An arginine gives this site its character: it stands on a helix of the target, carries a positive charge, and has a second arginine right beside it. The target is an N-acetyltransferase from Ideonella dechloratans, an enzyme of the kind that moves an acetyl group from acetyl-coenzyme A to another molecule. The effects we describe, like the structures behind them, are computed from a structural model; they are plausible, but nobody has measured them.

Target sequence: MSESTEPVIVHNAAASRFETKVNGLLCVASYHLHNGVMDMVHTGVPPALEGRGIAGRLVAAALDHARAQGLKVRPSCSYVAVYMRRHPDTLDLQTR

The binder is a small protein of three helices, and we begin from this parent sequence: GEHDTLEELKREIFALVDRFMELMELMRERLGLSKEGYRALDRRLDQILDIFANMTTENARRAKAMLEENIRIMERILRENQ

Here is the predicted structure of the unmutated complex.
Amino acid sequence: MSESTEPVIVHNAAASRFETKVNGLLCVASYHLHNGVMDMVHTGVPPALEGRGIAGRLVAAALDHARAQGLKVRPSCSYVAVYMRRHPDTLDLQTR
Amino acid sequence: GEHDTLEELKREIFALVDRFMELMELMRERLGLSKEGYRALDRRLDQILDIFANMTTENARRAKAMLEENIRIMERILRENQ
């Protein structure tokens, strides 16, 4: 086990979220999975960790997972909606 | 109300993100922005939006102000370099 310069993103399927811990603080991108749709409902980054791009990494991991699993993504969380708009190659995953 | 204010800020942020991305592309096309320069602007945008990930009115106002300031700078650079 060694320290990484980048956060390790973990898919916690039991808790329906992608997560990472940085300096003991939990950062998340949470979803509800229903009928082949990953409904991404919440992103959370503690204020002490803002500005490091952590939310973007969490969302990227979630979208990679959705693509690998043949899922569609509903961006109920506004951060995810903005993220997908910024990354047009992810728009094929988007659903209502 | 307060929730109406946040929803308005979200709409403004979406529009500002669209404009920021448009300006990044204009700088690439018209000013010959290097790959490194483009990545730096993308990282800047990512850092600003990370503040927005914590969906409060205060953070949305902060993110909006930072987007506006960066857009003004990019517009000035494009104007001053033809």

The arginine is the target's Arg86, and its neighbor is Arg85. Close by, the target offers a greasy patch at Ala81 and Val82, a small polar spot at Ser78, a negative charge at Glu50, and a glycine-rich stretch from Gly51 to Gly56 with exposed backbone. The binder's helices 1 and 2 and the loop after them cover most of this, while helix 3 reaches Glu50. We change a few binder residues at a time and compare each candidate with the parent sequence, which is replaced whenever a candidate is predicted to do better.

The first candidate combines lysine 10 to methionine, aspartate 42 to isoleucine and phenylalanine 52 to leucine. In the parent sequence, Lys10 on helix 1 and Phe52 on helix 2 both rest against the target's Ser78, and Asp42 on helix 2 forms a salt bridge with the target's Arg86. With these changes, the binder is predicted to hold the target less firmly, so the parent sequence stays. The model finds no reliable placement for the new side chains. One likely factor is that isoleucine has no charge to offer Arg86.

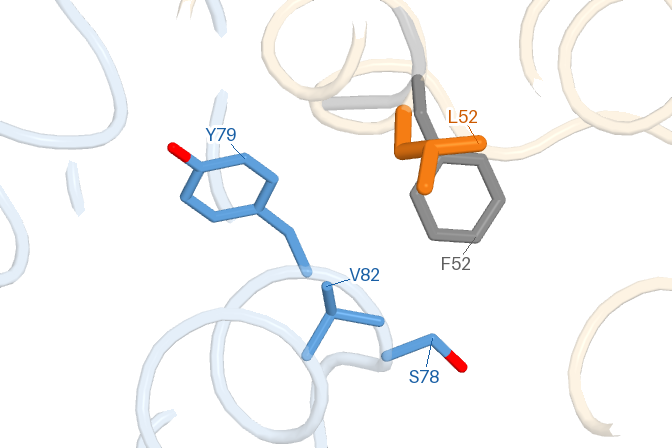
Phenylalanine 52 to leucine, with the old side chain in gray, the new one in orange and the target's Ser78, Tyr79 and Val82 in blue. Throughout, dashed lines are the polar contacts of just the one model drawn; the text goes by what most predictions agree on, which may be fewer bonds.

Now take phenylalanine 14 to tryptophan with alanine 53 to serine. Phe14, on helix 1, lies against the target's Ala81 and Val82. Ala53, at the end of helix 2, touches the target's Tyr79, and its backbone hydrogen-bonds to the target's Thr43. If we introduce this pair, what we will see, according to the model, is far looser binding, and the parent sequence is kept. No trustworthy pose emerges, so the new contacts cannot be read. Tryptophan's extra bulk may simply be too much for the space Phe14 fills.

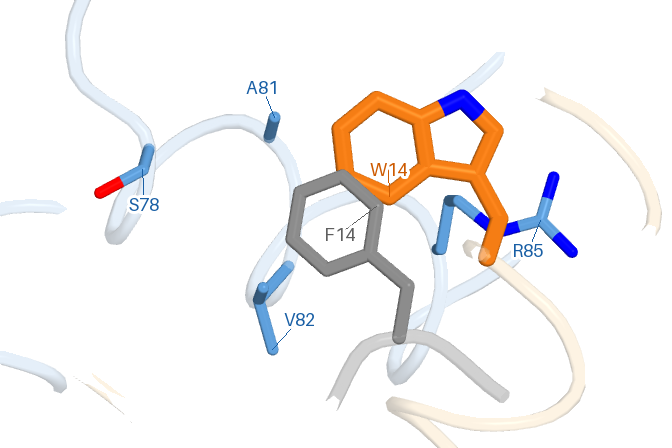
Phenylalanine 14 to tryptophan, near the target's Ser78, Ala81, Val82 and Arg85.

The next candidate carries aspartate 18 to glutamate, aspartate 42 to glutamate and leucine 45 to methionine. Asp18 on helix 1 pairs with the target's Arg85; Asp42 and Leu45 on helix 2 meet Arg86, the first by a salt bridge and the second by packing. Once these changes are made, the binder is expected to grip the target more tightly than the parent sequence does, and the candidate becomes the new parent. Glu18 keeps its salt bridge and Met45 its packing, but Glu42 now makes only slight contact with Arg86. The contacts alone do not explain the gain, nor say which change earns it.

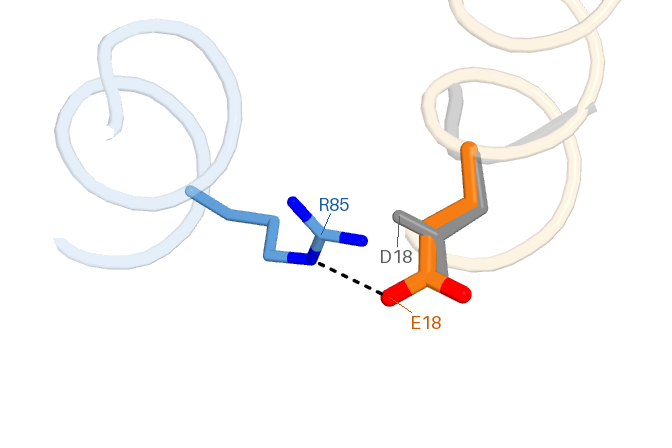
Aspartate 18 to glutamate, facing the target's Arg85.

We turn to aspartate 46 to glutamine, isoleucine 51 to serine and arginine 62 to glutamate. Asp46 on helix 2 forms a salt bridge with the target's Arg86, Ile51 on the same helix only grazes Glu50 and Gly51, and Arg62 on helix 3 forms a salt bridge with Glu50. With these changes, the binder is predicted to hold the target far less firmly, and the parent sequence stands. The model cannot place the variant dependably. A probable cause is that glutamate 62 would set one negative charge against another at the target's Glu50.

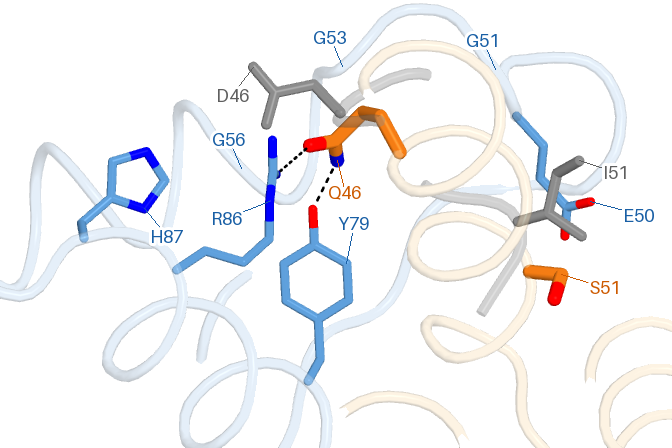
Aspartate 46 to glutamine and isoleucine 51 to serine, with the target's Glu50, Gly51, Gly53, Gly56, Tyr79, Arg86 and His87.

Phenylalanine 14 to methionine comes together with methionine 55 to glutamate. Phe14 now rests on the target's Val82 and Arg85, while Met55, in the loop after helix 2, rests on Cys77 and Ser78. If we introduce both, what we will see, as modelled, is tighter binding, and this candidate is carried forward. Met14 covers Ala81 as well as Val82 and Arg85. The side chain of Glu55 hydrogen-bonds to the backbone of Ser78 and Tyr79, which methionine could not do, and that may well contribute. Elsewhere, Ile51 now packs against Glu50 and Asn54 against Gly44.

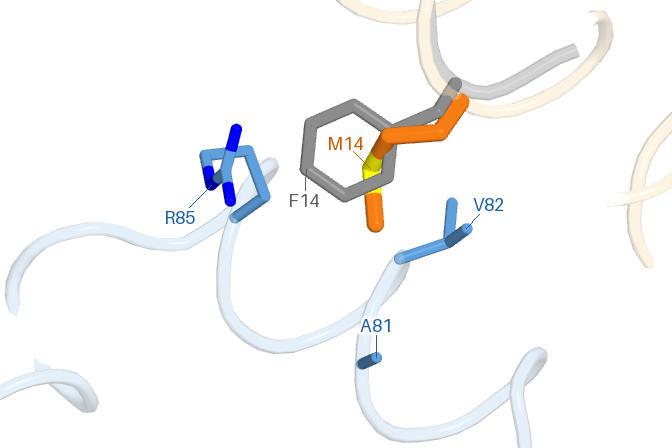
Phenylalanine 14 to methionine, beside the target's Ala81, Val82 and Arg85.

Another candidate joins aspartate 46 to serine, isoleucine 51 to lysine and alanine 53 to asparagine. Before the change, Asp46 holds the target's Arg86 by a salt bridge, Ile51 packs on Glu50, and Ala53 touches Tyr79 and bonds through its backbone to Thr43. Once these changes are made, the binder is expected to grip the target far more loosely than the parent sequence does, so nothing is carried forward. Ser46 still hydrogen-bonds to Arg86, but without a charge, which is probably a poorer match. Lys51 finds no lasting contact. Asn53 keeps the backbone bond and touches more of the target, now including Val45 and Ala55, yet the binder's Asp50 loses some of its hold on the glycine-rich stretch.

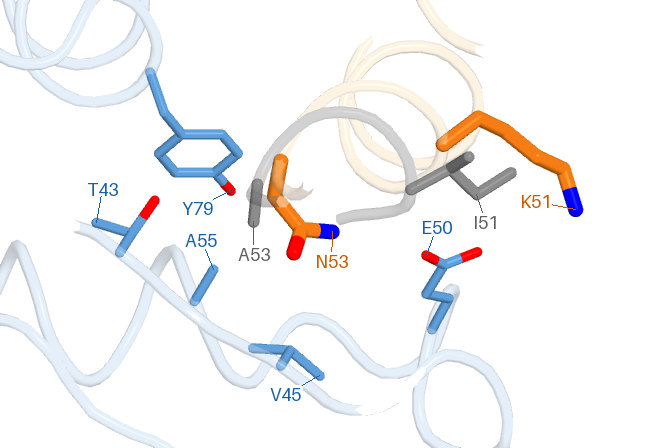
Alanine 53 to asparagine and isoleucine 51 to lysine, with the target's Thr43, Val45, Glu50, Ala55 and Tyr79.

Consider methionine 21 to aspartate, alanine 53 to phenylalanine and arginine 62 to threonine. Met21 on helix 1 packs on the target's Arg86, Ala53 sits against Tyr79 with its backbone bonded to Thr43, and Arg62 pairs with Glu50. With these changes, the binder is predicted to hold the target far less firmly, and the parent sequence remains. There is no dependable pose to inspect. Phenylalanine is much larger than alanine, and crowding at position 53 is a reasonable suspicion.

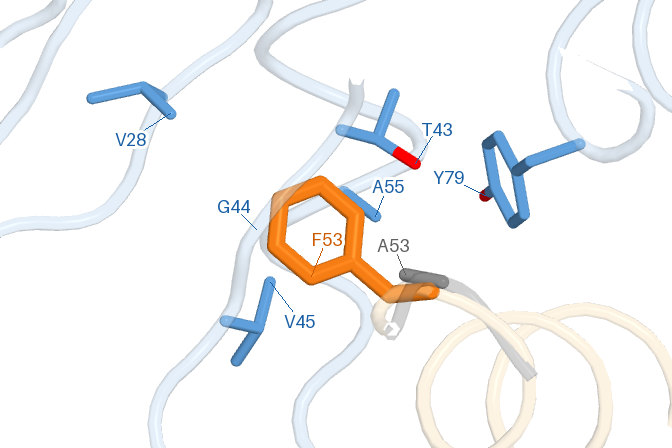
Alanine 53 to phenylalanine, laid onto the earlier design's pose, near the target's Val28, Thr43, Gly44, Val45, Ala55 and Tyr79.

Here the changes are methionine 14 to arginine, asparagine 54 to lysine and glutamate 55 to threonine. Met14 covers the target's Ala81, Val82 and Arg85. Asn54, in the loop, packs on Gly44 and Val45 and bonds to the backbone of Val45, and Glu55 bonds to the backbone of Ser78 and Tyr79. If we introduce all three, what we will see, by prediction, is far looser binding; the parent sequence is unchanged. The model gives no clear position for the new residues. Arginine 14 would bring a positive charge close to the target's own Arg85, a likely source of repulsion.

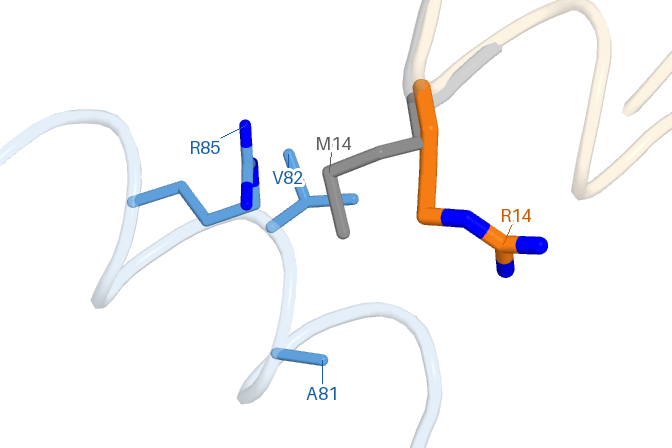
Methionine 14 to arginine, near the target's Ala81, Val82 and Arg85.

The following candidate has leucine 49 to valine, asparagine 59 to glutamine and arginine 62 to isoleucine. Leu49 on helix 2 packs on the target's Val82 and Arg86; on helix 3, Asn59 lightly touches Glu50 and Arg62 forms a salt bridge with it. Once these changes are made, the binder is expected to grip the target far more loosely than the parent sequence does, and we keep the parent. Val49 reaches Tyr79 and Val82 but not Arg86. Gln59 gains a hydrogen bond to Glu50, while Ile62 makes no steady contact. The lost charge pairing at Glu50 is a likely part of the trouble.

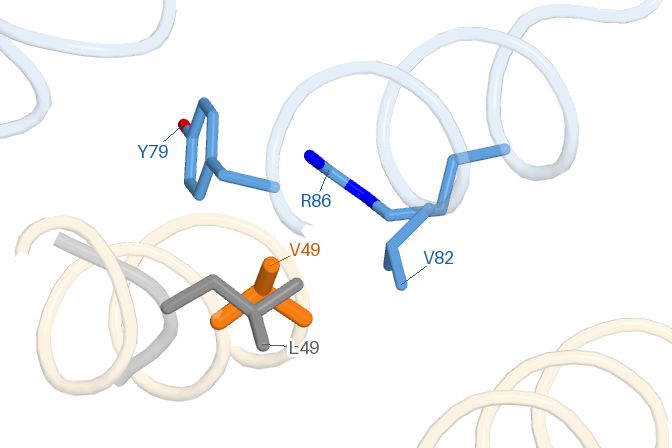
Leucine 49 to valine, with the target's Tyr79, Val82 and Arg86.

Position 49 changes again, this time leucine to glycine, with isoleucine 51 to valine and isoleucine 71 to valine. Leu49 packs on the target's Val82 and Arg86, Ile51 packs on Glu50, and Ile71 on helix 3 touches nothing on the target. With these changes, the binder is predicted to hold the target more firmly, and the candidate becomes the parent sequence. Gly49 and Val51 make only faint contact. Elsewhere, the backbone of Glu42 bonds to Arg86, and Glu55 adds a hydrogen bond to Ser78. These small gains may help, but they do not show which change matters.

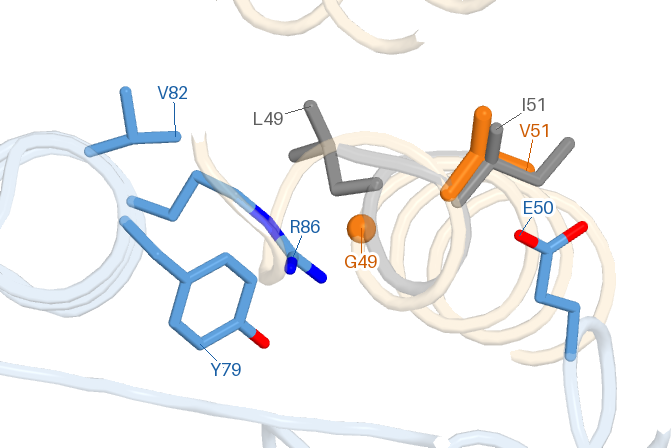
Leucine 49 to glycine and isoleucine 51 to valine, with the target's Glu50, Tyr79, Val82 and Arg86.

Next come glutamate 42 to aspartate, glutamine 47 to leucine and aspartate 50 to serine, all on helix 2. Glu42 bonds to the target's Arg86 through its backbone, and Gln47 packs on Gly51. Asp50's side chain hydrogen-bonds to the target's backbone all the way from Gly51 to Ala55. If we introduce these changes, what we will see, in the model, is far looser binding, and the parent sequence holds its place. Asp42 does form a salt bridge with Arg86, and Leu47 moves to Glu50, but Ser50 keeps only a contact with Glu50. Losing that whole set of backbone bonds is the likeliest reason.

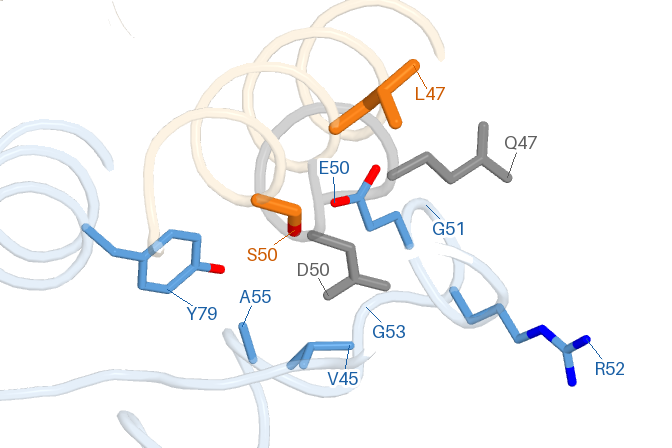
Aspartate 50 to serine and glutamine 47 to leucine, with the target's Val45, Glu50, Gly51, Arg52, Gly53, Ala55 and Tyr79.

Glutamate 18 to alanine, glutamate 55 to serine and asparagine 59 to serine form another set. Glu18 has its salt bridge with the target's Arg85, Glu55 bonds to Ser78 and to the backbone of Ser78 and Tyr79, and Asn59 brushes Glu50. Once these changes are made, the binder is expected to grip the target far more loosely than the parent sequence does, so they are set aside. Ala18 and Ser55 are left with slight contacts, and Ser59 with none that lasts. Alanine cannot answer the charge of Arg85, which probably costs something.

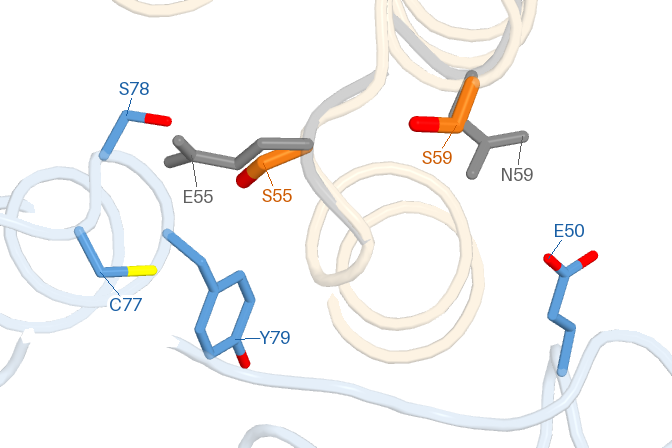
Glutamate 55 to serine and asparagine 59 to serine, with the target's Glu50, Cys77, Ser78 and Tyr79.

Some changes sit away from the target altogether: arginine 28 to valine and glutamate 29 to arginine on helix 1, and asparagine 70 to phenylalanine on helix 3. None of the old residues has a steady contact with the target. With these changes, the binder is predicted to hold the target more firmly, and they join the parent sequence. The new residues do not touch the target either, though Glu42 now forms a salt bridge with Arg86. The contacts do not tell us how such distant changes bring about the gain.

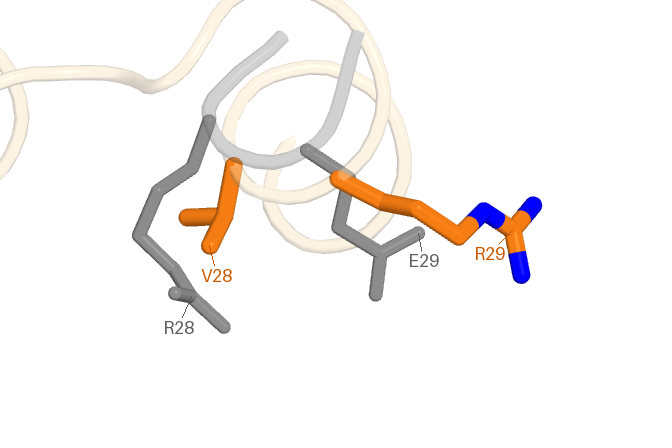
Arginine 28 to valine and glutamate 29 to arginine, with no target residue close enough to be drawn.

Back at the interface, we try lysine 10 to glutamine, methionine 14 to tyrosine and glutamate 42 to isoleucine. Lys10 packs on the target's Ser78, Met14 on Ala81, Val82 and Arg85, and Glu42 pairs with Arg86. If we introduce them, what we will see, the model suggests, is far looser binding, and the parent sequence stays. Gln10 and Tyr14 touch the same target residues as before, but Ile42 turns to His87. The missing negative charge opposite Arg86 is the most visible loss, and a plausible cause.

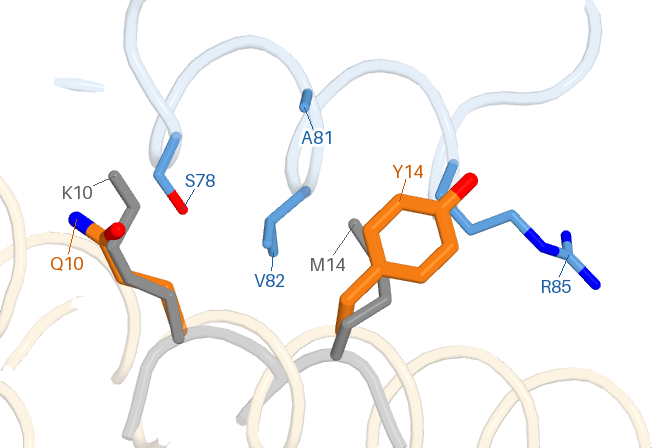
Methionine 14 to tyrosine and lysine 10 to glutamine, with the target's Ser78, Ala81, Val82 and Arg85.

Glutamine 47 to tyrosine, aspartate 50 to leucine and arginine 62 to lysine are made together. Gln47 packs on the target's Gly51, Asp50 bonds to the backbone from Gly51 to Ala55, and Arg62 pairs with Glu50. Once these changes are made, the binder is expected to grip the target far more loosely than the parent sequence does, and the parent is retained. No firm pose is available. Leucine's side chain cannot form hydrogen bonds, so it probably leaves that backbone unsatisfied.

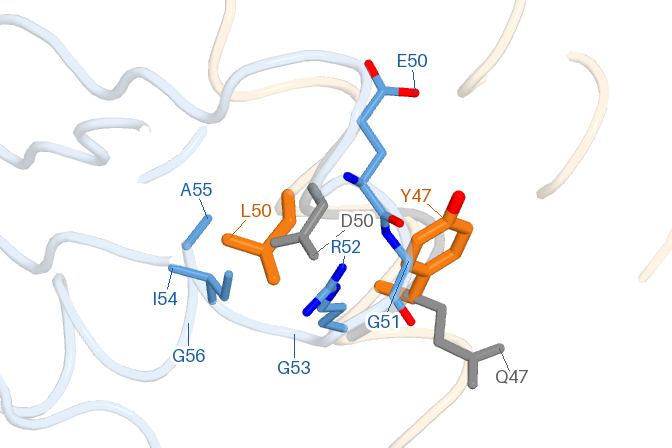
Aspartate 50 to leucine and glutamine 47 to tyrosine, laid onto the earlier design's pose, with the target's Glu50, Gly51, Arg52, Gly53, Ile54, Ala55 and Gly56.

A gentler change at the same place is aspartate 50 to asparagine, joined by glutamate 42 to valine and arginine 62 to glutamine. The old residues bond to the glycine-rich backbone, to Arg86 and to Glu50 of the target, in that order. With these changes, the binder is predicted to hold the target far less firmly, and the parent sequence is unaltered. The model again commits to no placement. All three changes remove a charge, and the two salt bridges that depended on charge are likely losses.

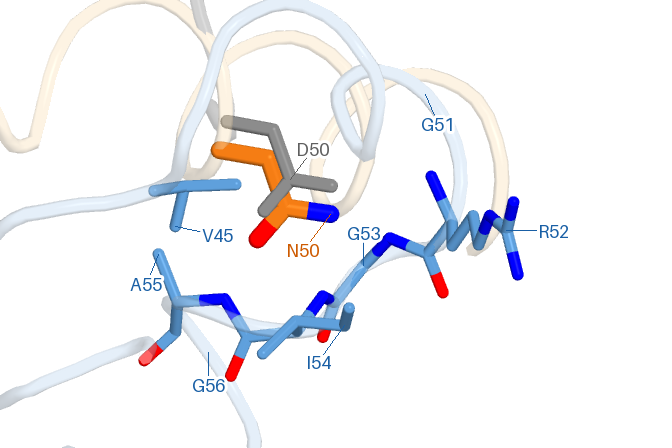
Aspartate 50 to asparagine, laid onto the earlier design's pose, with the target's Val45, Gly51, Arg52, Gly53, Ile54, Ala55 and Gly56.

Larger side chains feature in methionine 21 to tryptophan and valine 51 to tyrosine, which come with phenylalanine 52 to lysine. Met21 packs on the target's Arg85 and Arg86, Val51 on Glu50, and Phe52 on Ser78, Tyr79 and Val82. If we introduce this set, what we will see, on the model's evidence, is far looser binding, and the parent sequence is kept. The new contacts cannot be resolved. Lysine puts a charge where an aromatic ring had met Tyr79 and Val82, which is probably a poor exchange.

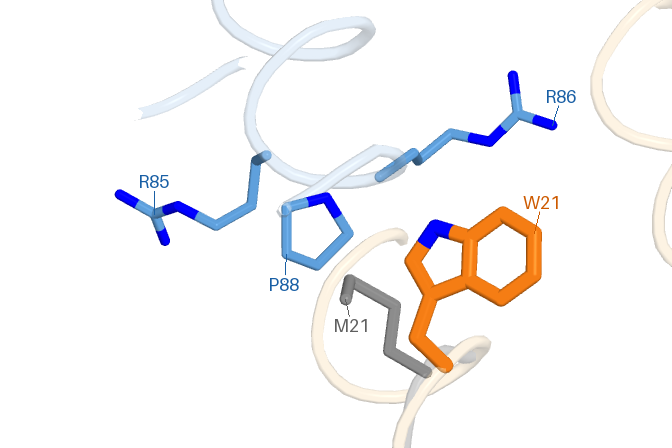
Methionine 21 to tryptophan, laid onto the earlier design's pose, with the target's Arg85, Arg86 and Pro88.

One more candidate brings lysine 10 to asparagine, aspartate 46 to glycine and valine 51 to threonine. Lys10 packs on the target's Ser78, Asp46 forms a salt bridge with Arg86, and Val51 packs on Glu50. Once these changes are made, the binder is expected to grip the target far more loosely than the parent sequence does, so the parent sequence stands. Asn10 still packs on Ser78 and adds a hydrogen bond, but Gly46 barely meets Arg86 and Thr51 barely meets Glu50. Glycine has no side chain to carry a charge, and the lost salt bridge is a likely reason.

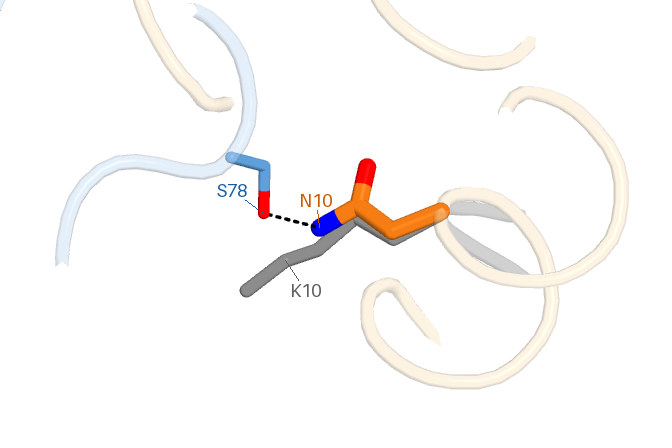
Lysine 10 to asparagine, beside the target's Ser78.

The best design overall is therefore the parent sequence that took in the changes at positions 28, 29 and 70: GEHDTLEELKREIMALVERFMELMELMVRRLGLSKEGYRALERRMDQIGDVFANETTENARRAKAMLEEFVRIMERILRENQ

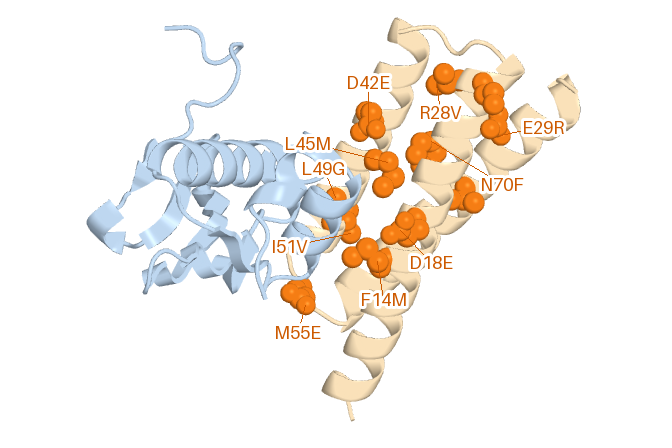
The whole complex, with the target in pale blue, the binder in pale orange and the side chains that differ from the start shown as orange spheres.

It is predicted to bind far more strongly than the starting design. What, then, do the predictions favor against this target?

Above all, they favor negative charge facing the two arginines. Glutamate at 18 suits Arg85, and acidic residues at 42 and 46 suit Arg86; every neutral replacement at these positions belongs to a candidate that fares worse. At position 50, keep aspartate, whose side chain bonds to the glycine-rich backbone: serine, leucine and asparagine all appear in much weaker candidates. At 62, keep arginine opposite Glu50, since even lysine appears only in a losing set.

The greasy patch favors methionine at 14 and an aromatic phenylalanine at 52, while glutamate at 55 suits Ser78 and the backbone beside it. Keep alanine at 53, where every larger residue tried comes with a loss. Position 49 does not need a large side chain, as glycine is tolerated there. Avoid positive charge near the arginines, negative charge near Glu50, and extra bulk at 14 or 53. Because the changes were made in groups, each of these remains a well-supported guess rather than an isolated effect.